The target is small ribosomal subunit protein bS20 from a Chloroflexota bacterium.

Target sequence: MALSNQAKKRVRQNKKSEDHNRTLRSRLSRSIRLVFQAIDDKDEKANDLIKDAQSNLDRAAKKNIIHKNKAARTKSRIDKYLNKSK

Starting nanobody (VHH), numbered sequentially along the chain: QVQLVESGGGLVQPGGSLRLSCAASGIIIRDQVLGWYRQAPGKQRELVARSYNPRIINYADSVKGRFTISRDNDKSTVYLQMNSLKPEDTAVYYCNILIDDYDSDSLSSSWGQGTQVTVSS

Co-folded model of the target and the binder:
Amino acid sequence: MALSNQAKKRVRQNKKSEDHNRTLRSRLSRSIRLVFQAIDDKDEKANDLIKDAQSNLDRAAKKNIIHKNKAARTKSRIDKYLNKSK
Amino acid sequence: QVQLVESGGGLVQPGGSLRLSCAASGIIIRDQVLGWYRQAPGKQRELVARSYNPRIINYADSVKGRFTISRDNDKSTVYLQMNSLKPEDTAVYYCNILIDDYDSDSLSSSWGQGTQVTVSS
Repeated sequence: MALSNQAKKRVRQNKKSEDHNRTLRSRLSRSIRLVFQAIDDKDEKANDLIKDAQSNLDRAAKKNIIHKNKAARTKSRIDKYLNKSK
Repeated sequence: QVQLVESGGGLVQPGGSLRLSCAASGIIIRDQVLGWYRQAPGKQRELVARSYNPRIINYADSVKGRFTISRDNDKSTVYLQMNSLKPEDTAVYYCNILIDDYDSDSLSSSWGQGTQVTVSS
């Protein structure tokens, strides 16, 4: 018994949405790790990486990939880490 | 297991150019932090170029405008194009990749064995 064309289209659209969200979560996680590494290395690009991570956190919260409170806590953790490393 | 092999070093006159290559195996380099460092005799290893992604690249002040880091994801190769070489650029050049381990919330380093660049008359 084969899926209808409409059912096949819905399956493809659901898979594409799941793949997109996985990509966003992976990009977010990487952005956060790069911030901590750049701070540890005292890299002059650390502030650029912080801005990139903050943008990714806000986007993830807007898309309900993470809760806005988790985004806020993560931003606070980055700020505390930067101040401690000075 | 990640392995990095540098090539392209050699002897070149001041003002010349070299292109260093770093062949990476055991890793997909597309999303990794890629870097080149150098160490001259009697000196500490120093950063030359670090690419966090194509938009965010940190070059040492001494090489800005002369050196360009790049990557070819299909060939798993990192490059350093070195133009307008100076005697001060003489060093062993090392390729570096920082590997992102999300599960351990940490980054680990992989280094090549280095390639000698000598800039002399």

All structures and outcomes here come from computational predictions assessed at the binding interface, not from measurements.

## Trial 1: CDR3 positions 100, 101, 104 and 105

The binder takes four mutations: Asp100 to Glu, Asp101 to Thr, Ser104 to Pro and Asp105 to Tyr. Asp100 forms a salt bridge with target Arg33, Asp105 only grazes that arginine, and the other two have no steady contact.

The modelled interface improves, and this variant becomes the current lead. Tyr105 lies against target Ile32, Phe36 and Arg77 and hydrogen-bonds to Arg77. Glu100 pairs with target Arg30 while resting on Arg33. Pro104 brushes Arg33, and Thr101, Asp103 and Ser106 gain backbone hydrogen bonds to it. The loop probably fits the target helix more closely, though no single mutation can be credited.

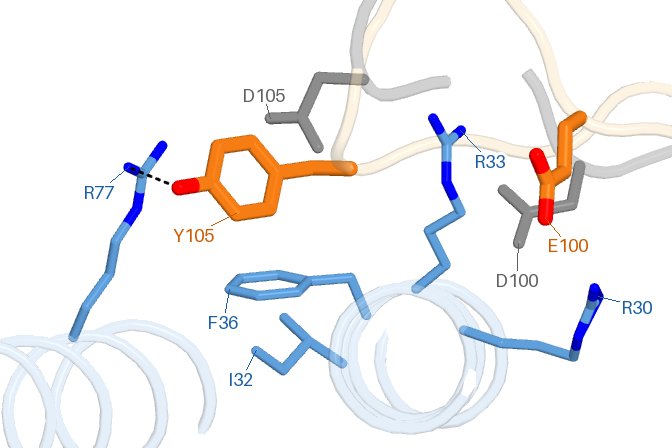
Asp105 to Tyr and Asp100 to Glu, with old side chains in gray, new ones in orange, and target Arg30, Ile32, Arg33, Phe36 and Arg77 in blue. Throughout, dashed lines are the polar contacts of just the one model drawn; the text counts only contacts that most of the models share.

## Trial 2: CDR3 position 105

The binder's Tyr105, which contacts target Ile32, Phe36 and Arg77, is mutated to Trp.

The variant comes out far behind in the prediction and is dropped. It has no reliable docked position. Tryptophan is still aromatic, but it is bulkier and lacks the hydroxyl, so this site may need tyrosine's particular shape and hydrogen bonding.

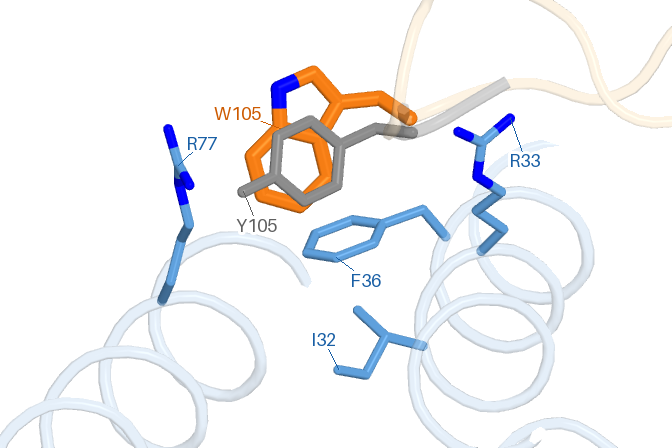
Tyr105 to Trp beside target Ile32, Arg33, Phe36 and Arg77.

## Trial 3: CDR3 position 98

The mutation is Leu98 to Phe, where the binder's leucine rests against target Gln37.

This is predicted to diminish binding, so Leu98 stays. Phe98 still touches Gln37, and binder Arg50 gains a salt bridge with target Asp43. The contacts do not explain the setback.

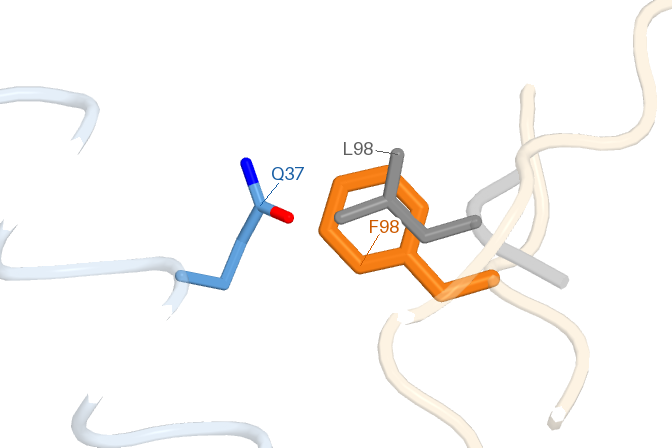
Leu98 to Phe beside target Gln37.

## Trial 4: CDR2 positions 52 and 57

The binder takes Tyr52 to Phe and Ile57 to Thr. Tyr52 sits against target Leu34, Ala38, Asp43 and Leu49 and hydrogen-bonds to Asp43, while Ile57 only skims target Lys45.

The modelled interface deteriorates sharply, and neither mutation is kept. The complex cannot be placed with confidence. Removing the hydroxyl that can bond to Asp43 is a plausible cause, but the polar substitution at 57 could also contribute.

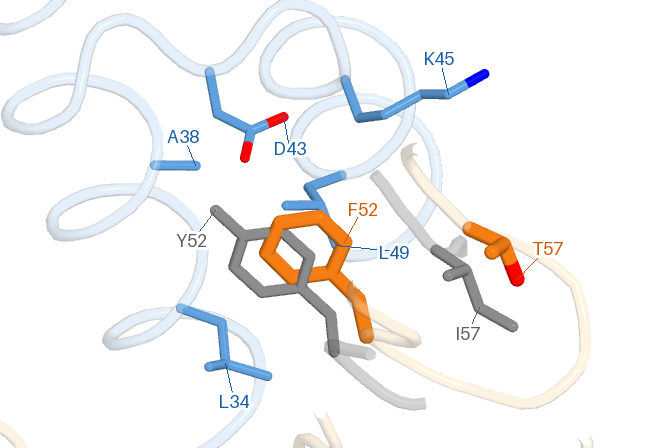
Tyr52 to Phe and Ile57 to Thr, with target Leu34, Ala38, Asp43, Lys45 and Leu49.

## Trial 5: CDR3 position 105

Tyr105 to Asp restores the binder's starting residue in place of the ring that meets target Ile32, Phe36 and Arg77.

The prediction puts this variant far behind, and Tyr105 is retained. No dependable binding arrangement emerges. Aspartate could in principle pair with Arg77, but it offers little to the nonpolar Ile32 and Phe36. The remodelled loop appears to rely on the tyrosine.

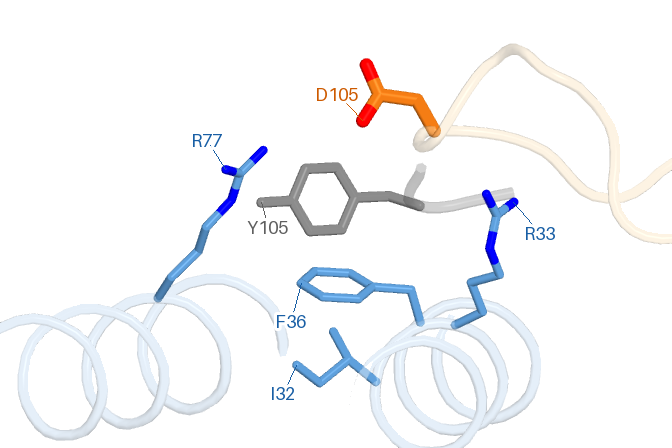
Tyr105 to Asp, overlaid on the earlier design's pose, with target Ile32, Arg33, Phe36 and Arg77.

## Trial 6: CDR3 position 106

Binder Ser106, which makes a backbone hydrogen bond with target Arg33, is mutated to Asn.

Predicted binding is greatly diminished, and the current lead stands. The variant's placement on the target is uncertain. A larger side chain may crowd the loop or alter its shape, though there are no trustworthy contacts to confirm this.

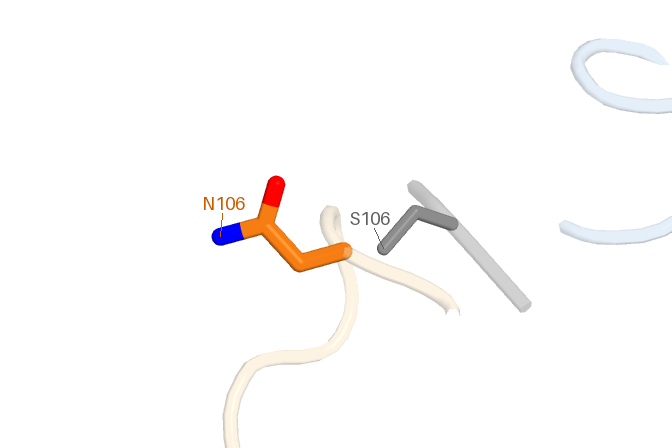
Ser106 to Asn, with no target residue close enough to be drawn.

## Trial 7: positions 58 and 105

The binder's mutations are Asn58 to Asp in CDR2 and Tyr105 to Phe in CDR3. Asn58 hydrogen-bonds to target Asp43 and touches Lys45. Tyr105 covers target Ile32 and Phe36 and bonds to Arg77.

The pair comes out far behind in the prediction and is discarded. The model finds no convincing way to dock it. Asp58 would bring negative charge near Asp43, and Phe105 has no hydroxyl to offer Arg77. Either change, or both, could be responsible.

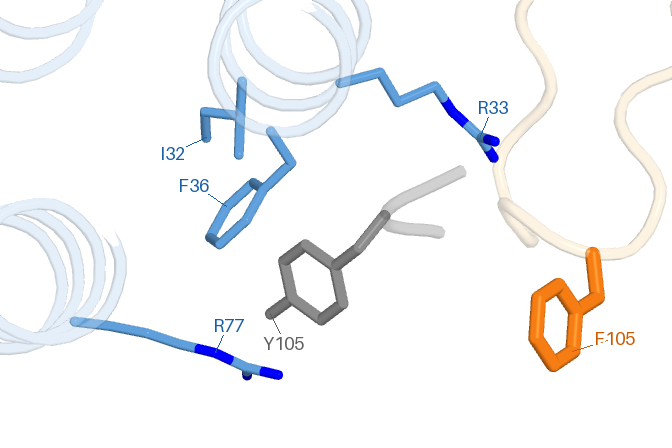
Tyr105 to Phe, overlaid on the earlier design's pose, with target Ile32, Arg33, Phe36 and Arg77.

## Trial 8: CDR3 positions 100 and 106

This trial combines Glu100 to Asp with Ser106 to Ile. The binder's Glu100 pairs with target Arg30 and leans on Arg33, to which Ser106 has a backbone hydrogen bond.

The modelled interface deteriorates, leaving the current lead in place. Asp100 forms salt bridges with both arginines, but Ile106 has no steady contact. Thr101 loses its backbone bond to Arg33, although Pro104 gains one. The extra charge pairing apparently does not make up for a rearranged loop, whichever mutation causes it.

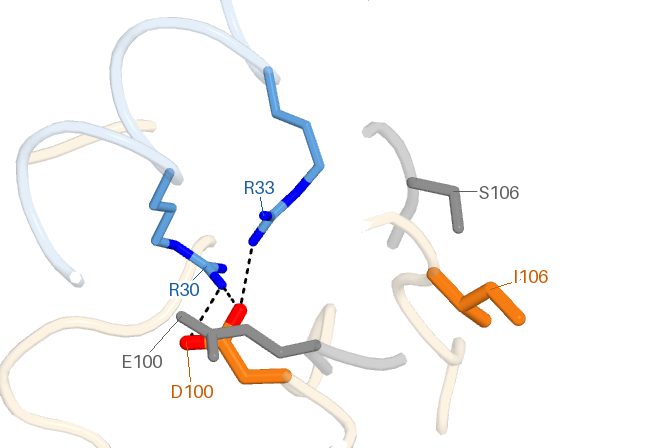
Glu100 to Asp and Ser106 to Ile, with target Arg30 and Arg33 and the old binder overlaid on the new pose.

## Trial 9: CDR3 position 103

Asp103 to Glu lengthens a binder residue that has a backbone hydrogen bond to target Arg33.

The variant falls behind in the prediction and is set aside. Glu103 has no lasting contact, Thr101 loses its bond to Arg33, and Leu98 leaves target Gln37. Since the charge is unchanged, the shorter aspartate probably helps hold the loop's shape.

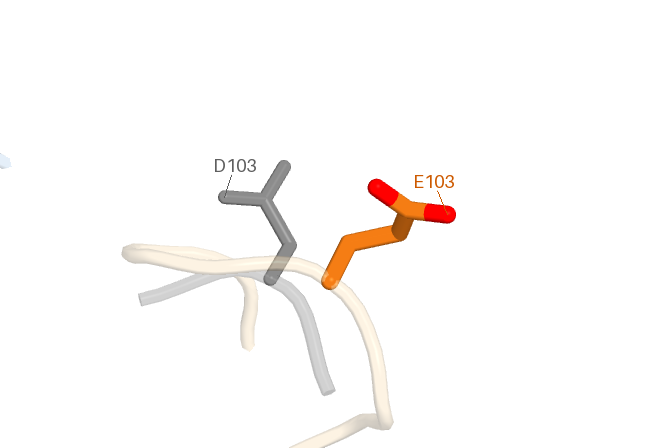
Asp103 to Glu, with the old binder overlaid on the new pose and no target residue close enough to be drawn.

## Trial 10: positions 57, 101, 105 and 107

The binder takes Ile57 to Val in CDR2, plus Thr101 to Ser, Tyr105 to His and Leu107 to Thr in CDR3. Ile57 brushes target Lys45, and Thr101 has a backbone bond to Arg33. Tyr105 meets Ile32, Phe36 and Arg77, while Leu107 lies against Arg33 and Gln37.

Together these are predicted to diminish binding, and none is carried forward. Val57 still brushes Lys45, but the mutated CDR3 residues all lose steady contact. Binder Asp31 gains a salt bridge with target Arg27, which binder Arg30 also approaches. The looser CDR3 is the likely cause, though no single mutation can be blamed.

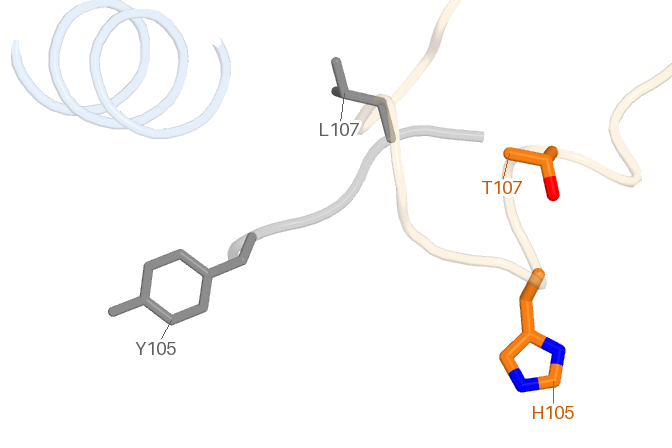
Tyr105 to His and Leu107 to Thr, with the old binder overlaid on the new pose and no target residue close enough to be drawn.

## Trial 11: CDR1 position 32

The binder's Gln32, which has no steady contact with the target, is mutated to Arg.

This variant comes out ahead in the prediction and becomes the current lead. Arg32 lies against target Arg30 despite their like charges, and neighbouring Asp31 gains a salt bridge with target Arg27. These CDR1 contacts may outweigh the repulsion and the losses elsewhere, which include the hydrogen bond from binder Asn58 to target Asp43.

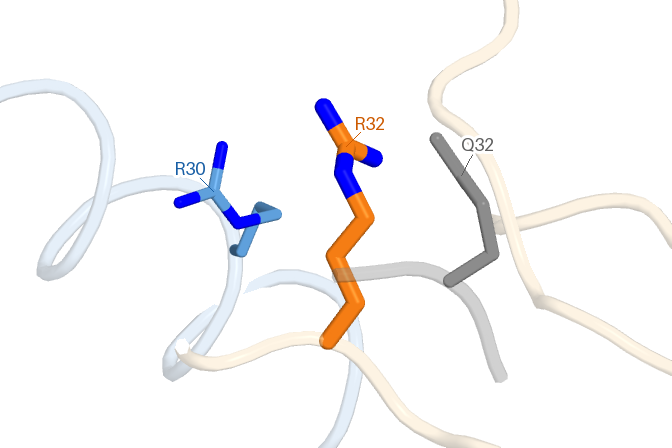
Gln32 to Arg beside target Arg30.

## Trial 12: CDR1 position 33

Val33 to Ala trims a binder side chain that rests on target Leu34.

The mutation is predicted to boost binding, and it joins the current lead. Ala33 makes only slight contact with Leu34. Binder Asn58 regains its bond to target Asp43 while losing one to Glu44, framework Lys64 pairs with Glu44, and Pro104 gains a backbone bond to target Arg33. The smaller residue may let the surrounding loops settle more comfortably.

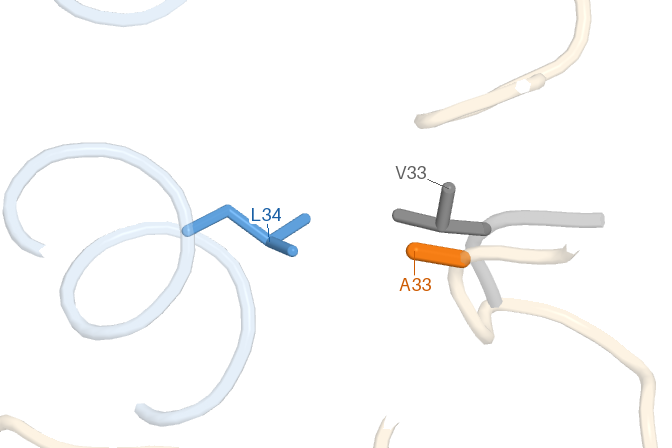
Val33 to Ala beside target Leu34.

## Trial 13: positions 57 and 108

The binder takes Ile57 to Phe in CDR2 and Ser108 to Arg in CDR3. Ile57 grazes target Lys45, and Ser108 has no steady contact.

The modelled interface improves, and both mutations enter the current lead. Phe57 still only grazes Lys45, and Arg108 gains no steady partner. Binder Asn58 switches its hydrogen bond from target Asp43 to Glu44 and Tyr52 meets Lys45, while the Lys64 and Pro104 bonds lapse. These exchanges do not clearly explain the gain or show which mutation drives it.

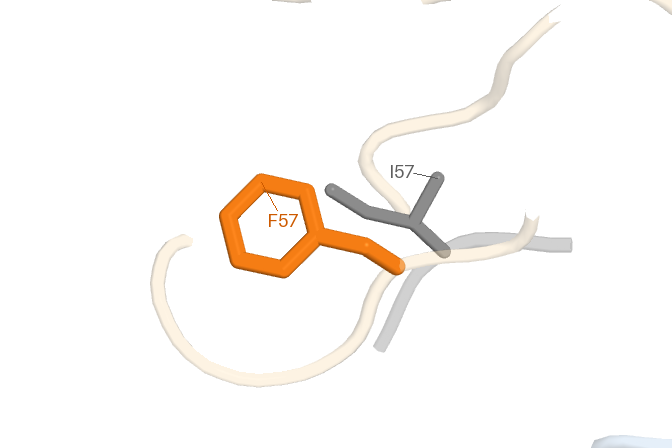
Ile57 to Phe, with no target residue close enough to be drawn.

## Trial 14: CDR3 position 101

Thr101 to Val replaces a hydroxyl with a methyl group on a binder residue that has a backbone hydrogen bond to target Arg33.

The prediction is essentially unchanged, and the current lead keeps Thr101. Val101 preserves the bond, which suggests that the hydroxyl is dispensable when the side chain keeps a similar shape.

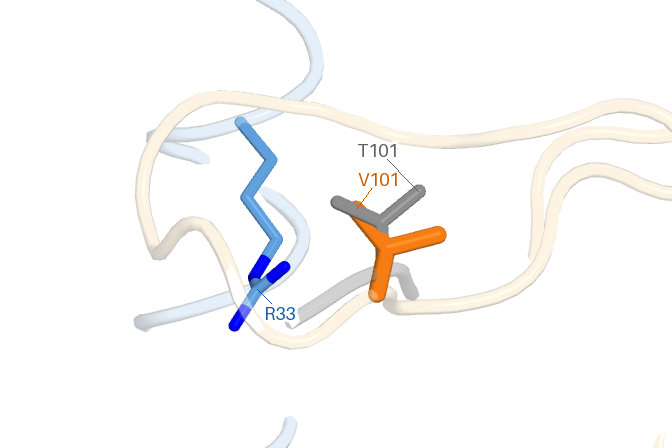
Thr101 to Val beside target Arg33.

## Trial 15: CDR2 position 56

The mutation is Ile56 to Leu. The binder's isoleucine nestles among target Lys45, Asp48, Leu49 and Asp52.

The modelled interface deteriorates severely, so Ile56 stays. The binder shifts on the target, and Leu56 has no steady contact. Binder Asn53 and Arg55 lose their bonds to Asp52, and Asp31 pulls back from target Arg27, while Tyr37 and Leu47 move onto target Asp41. Leucine is the same size as isoleucine, so the fit probably depends on where the side chain branches.

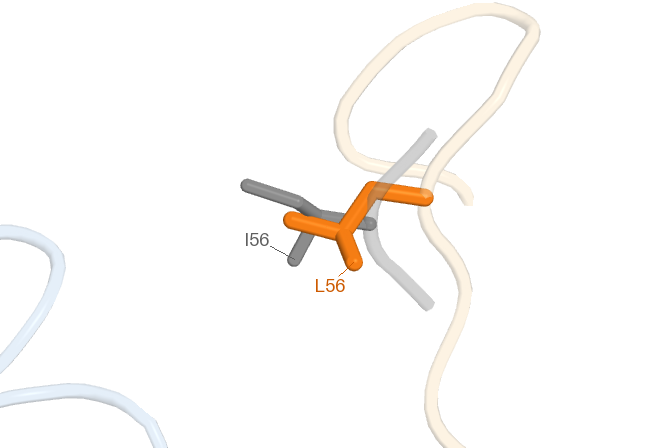
Ile56 to Leu, with the old binder overlaid on the new pose and no target residue close enough to be drawn.

## Trial 16: CDR3 position 106

Ser106 to Gly removes the side chain from a binder residue with a backbone hydrogen bond to target Arg33.

The two designs come out about level in the prediction, and Ser106 is retained. Gly106 keeps the bond, Pro104 adds one to Arg33, and Leu107 trades its backbone bond to target Gln37 for packing. Taken with the Asn and Ile variants, this suggests that the position needs a small residue, with or without a hydroxyl.

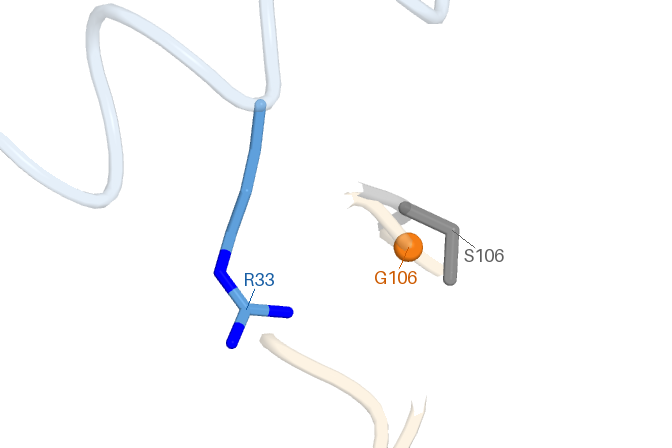
Ser106 to Gly beside target Arg33.

## Trial 17: positions 30 and 107

The binder takes Arg30 to Met in CDR1 and Leu107 to Glu in CDR3. Its Arg30 just brushes the target's own Arg30. Leu107 rests on target Arg33 and Leu34 and has a backbone hydrogen bond to Gln37.

The pair is predicted to diminish binding substantially and is not kept. Met30 settles against target Arg27, but Glu107 has no steady contact. Thr101 and Asp103 lose their backbone bonds to Arg33, and Glu100 no longer rests on it. Replacing a nonpolar contact with a charge at 107 plausibly loosens CDR3, although Met30 may share the blame.

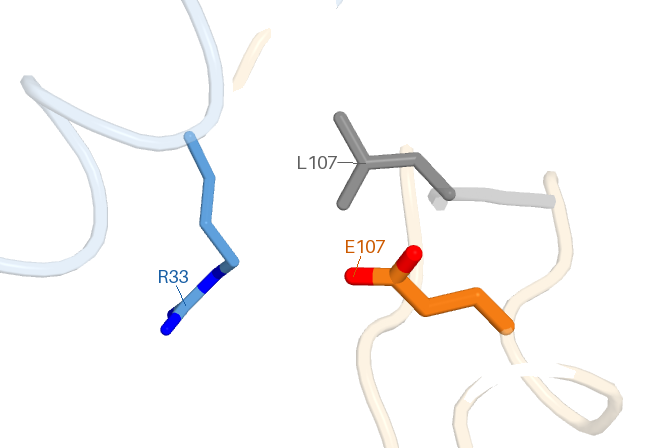
Leu107 to Glu, with target Arg33 and the old binder overlaid on the new pose.

## The final design and what the target favors

The best design overall is the one from trial 13. It comes out far ahead of the start in the prediction, with a confidently modelled interface. It carries Gln32 to Arg, Val33 to Ala, Ile57 to Phe, Asp100 to Glu, Asp101 to Thr, Ser104 to Pro, Asp105 to Tyr and Ser108 to Arg.

Final sequence: QVQLVESGGGLVQPGGSLRLSCAASGIIIRDRALGWYRQAPGKQRELVARSYNPRIFNYADSVKGRFTISRDNDKSTVYLQMNSLKPEDTAVYYCNILIETYDPYSLRSSWGQGTQVTVSS

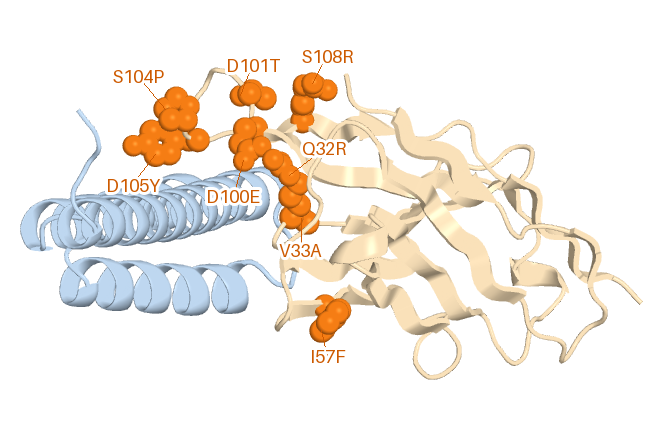
The final complex, with the target in pale blue, the binder in pale orange and side chains that differ from the start as orange spheres.

The predictions favor a CDR3 that fits closely around target Arg33, with backbone hydrogen bonds from binder positions 101, 103 and 106. That means Thr or Val at 101, Asp at 103 and a small Ser or Gly at 106. Tyr105 supplies a ring for target Ile32 and Phe36 and a hydrogen bond for Arg77. Glu100 pairs with target Arg30, and nonpolar Leu107 covers Arg33 and Leu34.

In CDR2, they favor Ile56 against target Lys45, Asp48, Leu49 and Asp52. The best design also keeps Tyr52 bonded to target Asp43, Asn58 to Glu44, and Asn53 and Arg55 to Asp52. In CDR1, Arg32 and a small Ala33 are preferred, alongside Asp31 paired with target Arg27.

The substitutions to avoid are Trp or Asp at binder position 105, Asn at 106, Glu at 103, Phe at 98 and Leu at 56. Removing the hydroxyl of Tyr52 or Tyr105, or placing an acid at 58 or 107, also looks risky, though these were tried only alongside other mutations. Even against this highly charged surface, the predictions seem to reward precise shape more than extra salt bridges.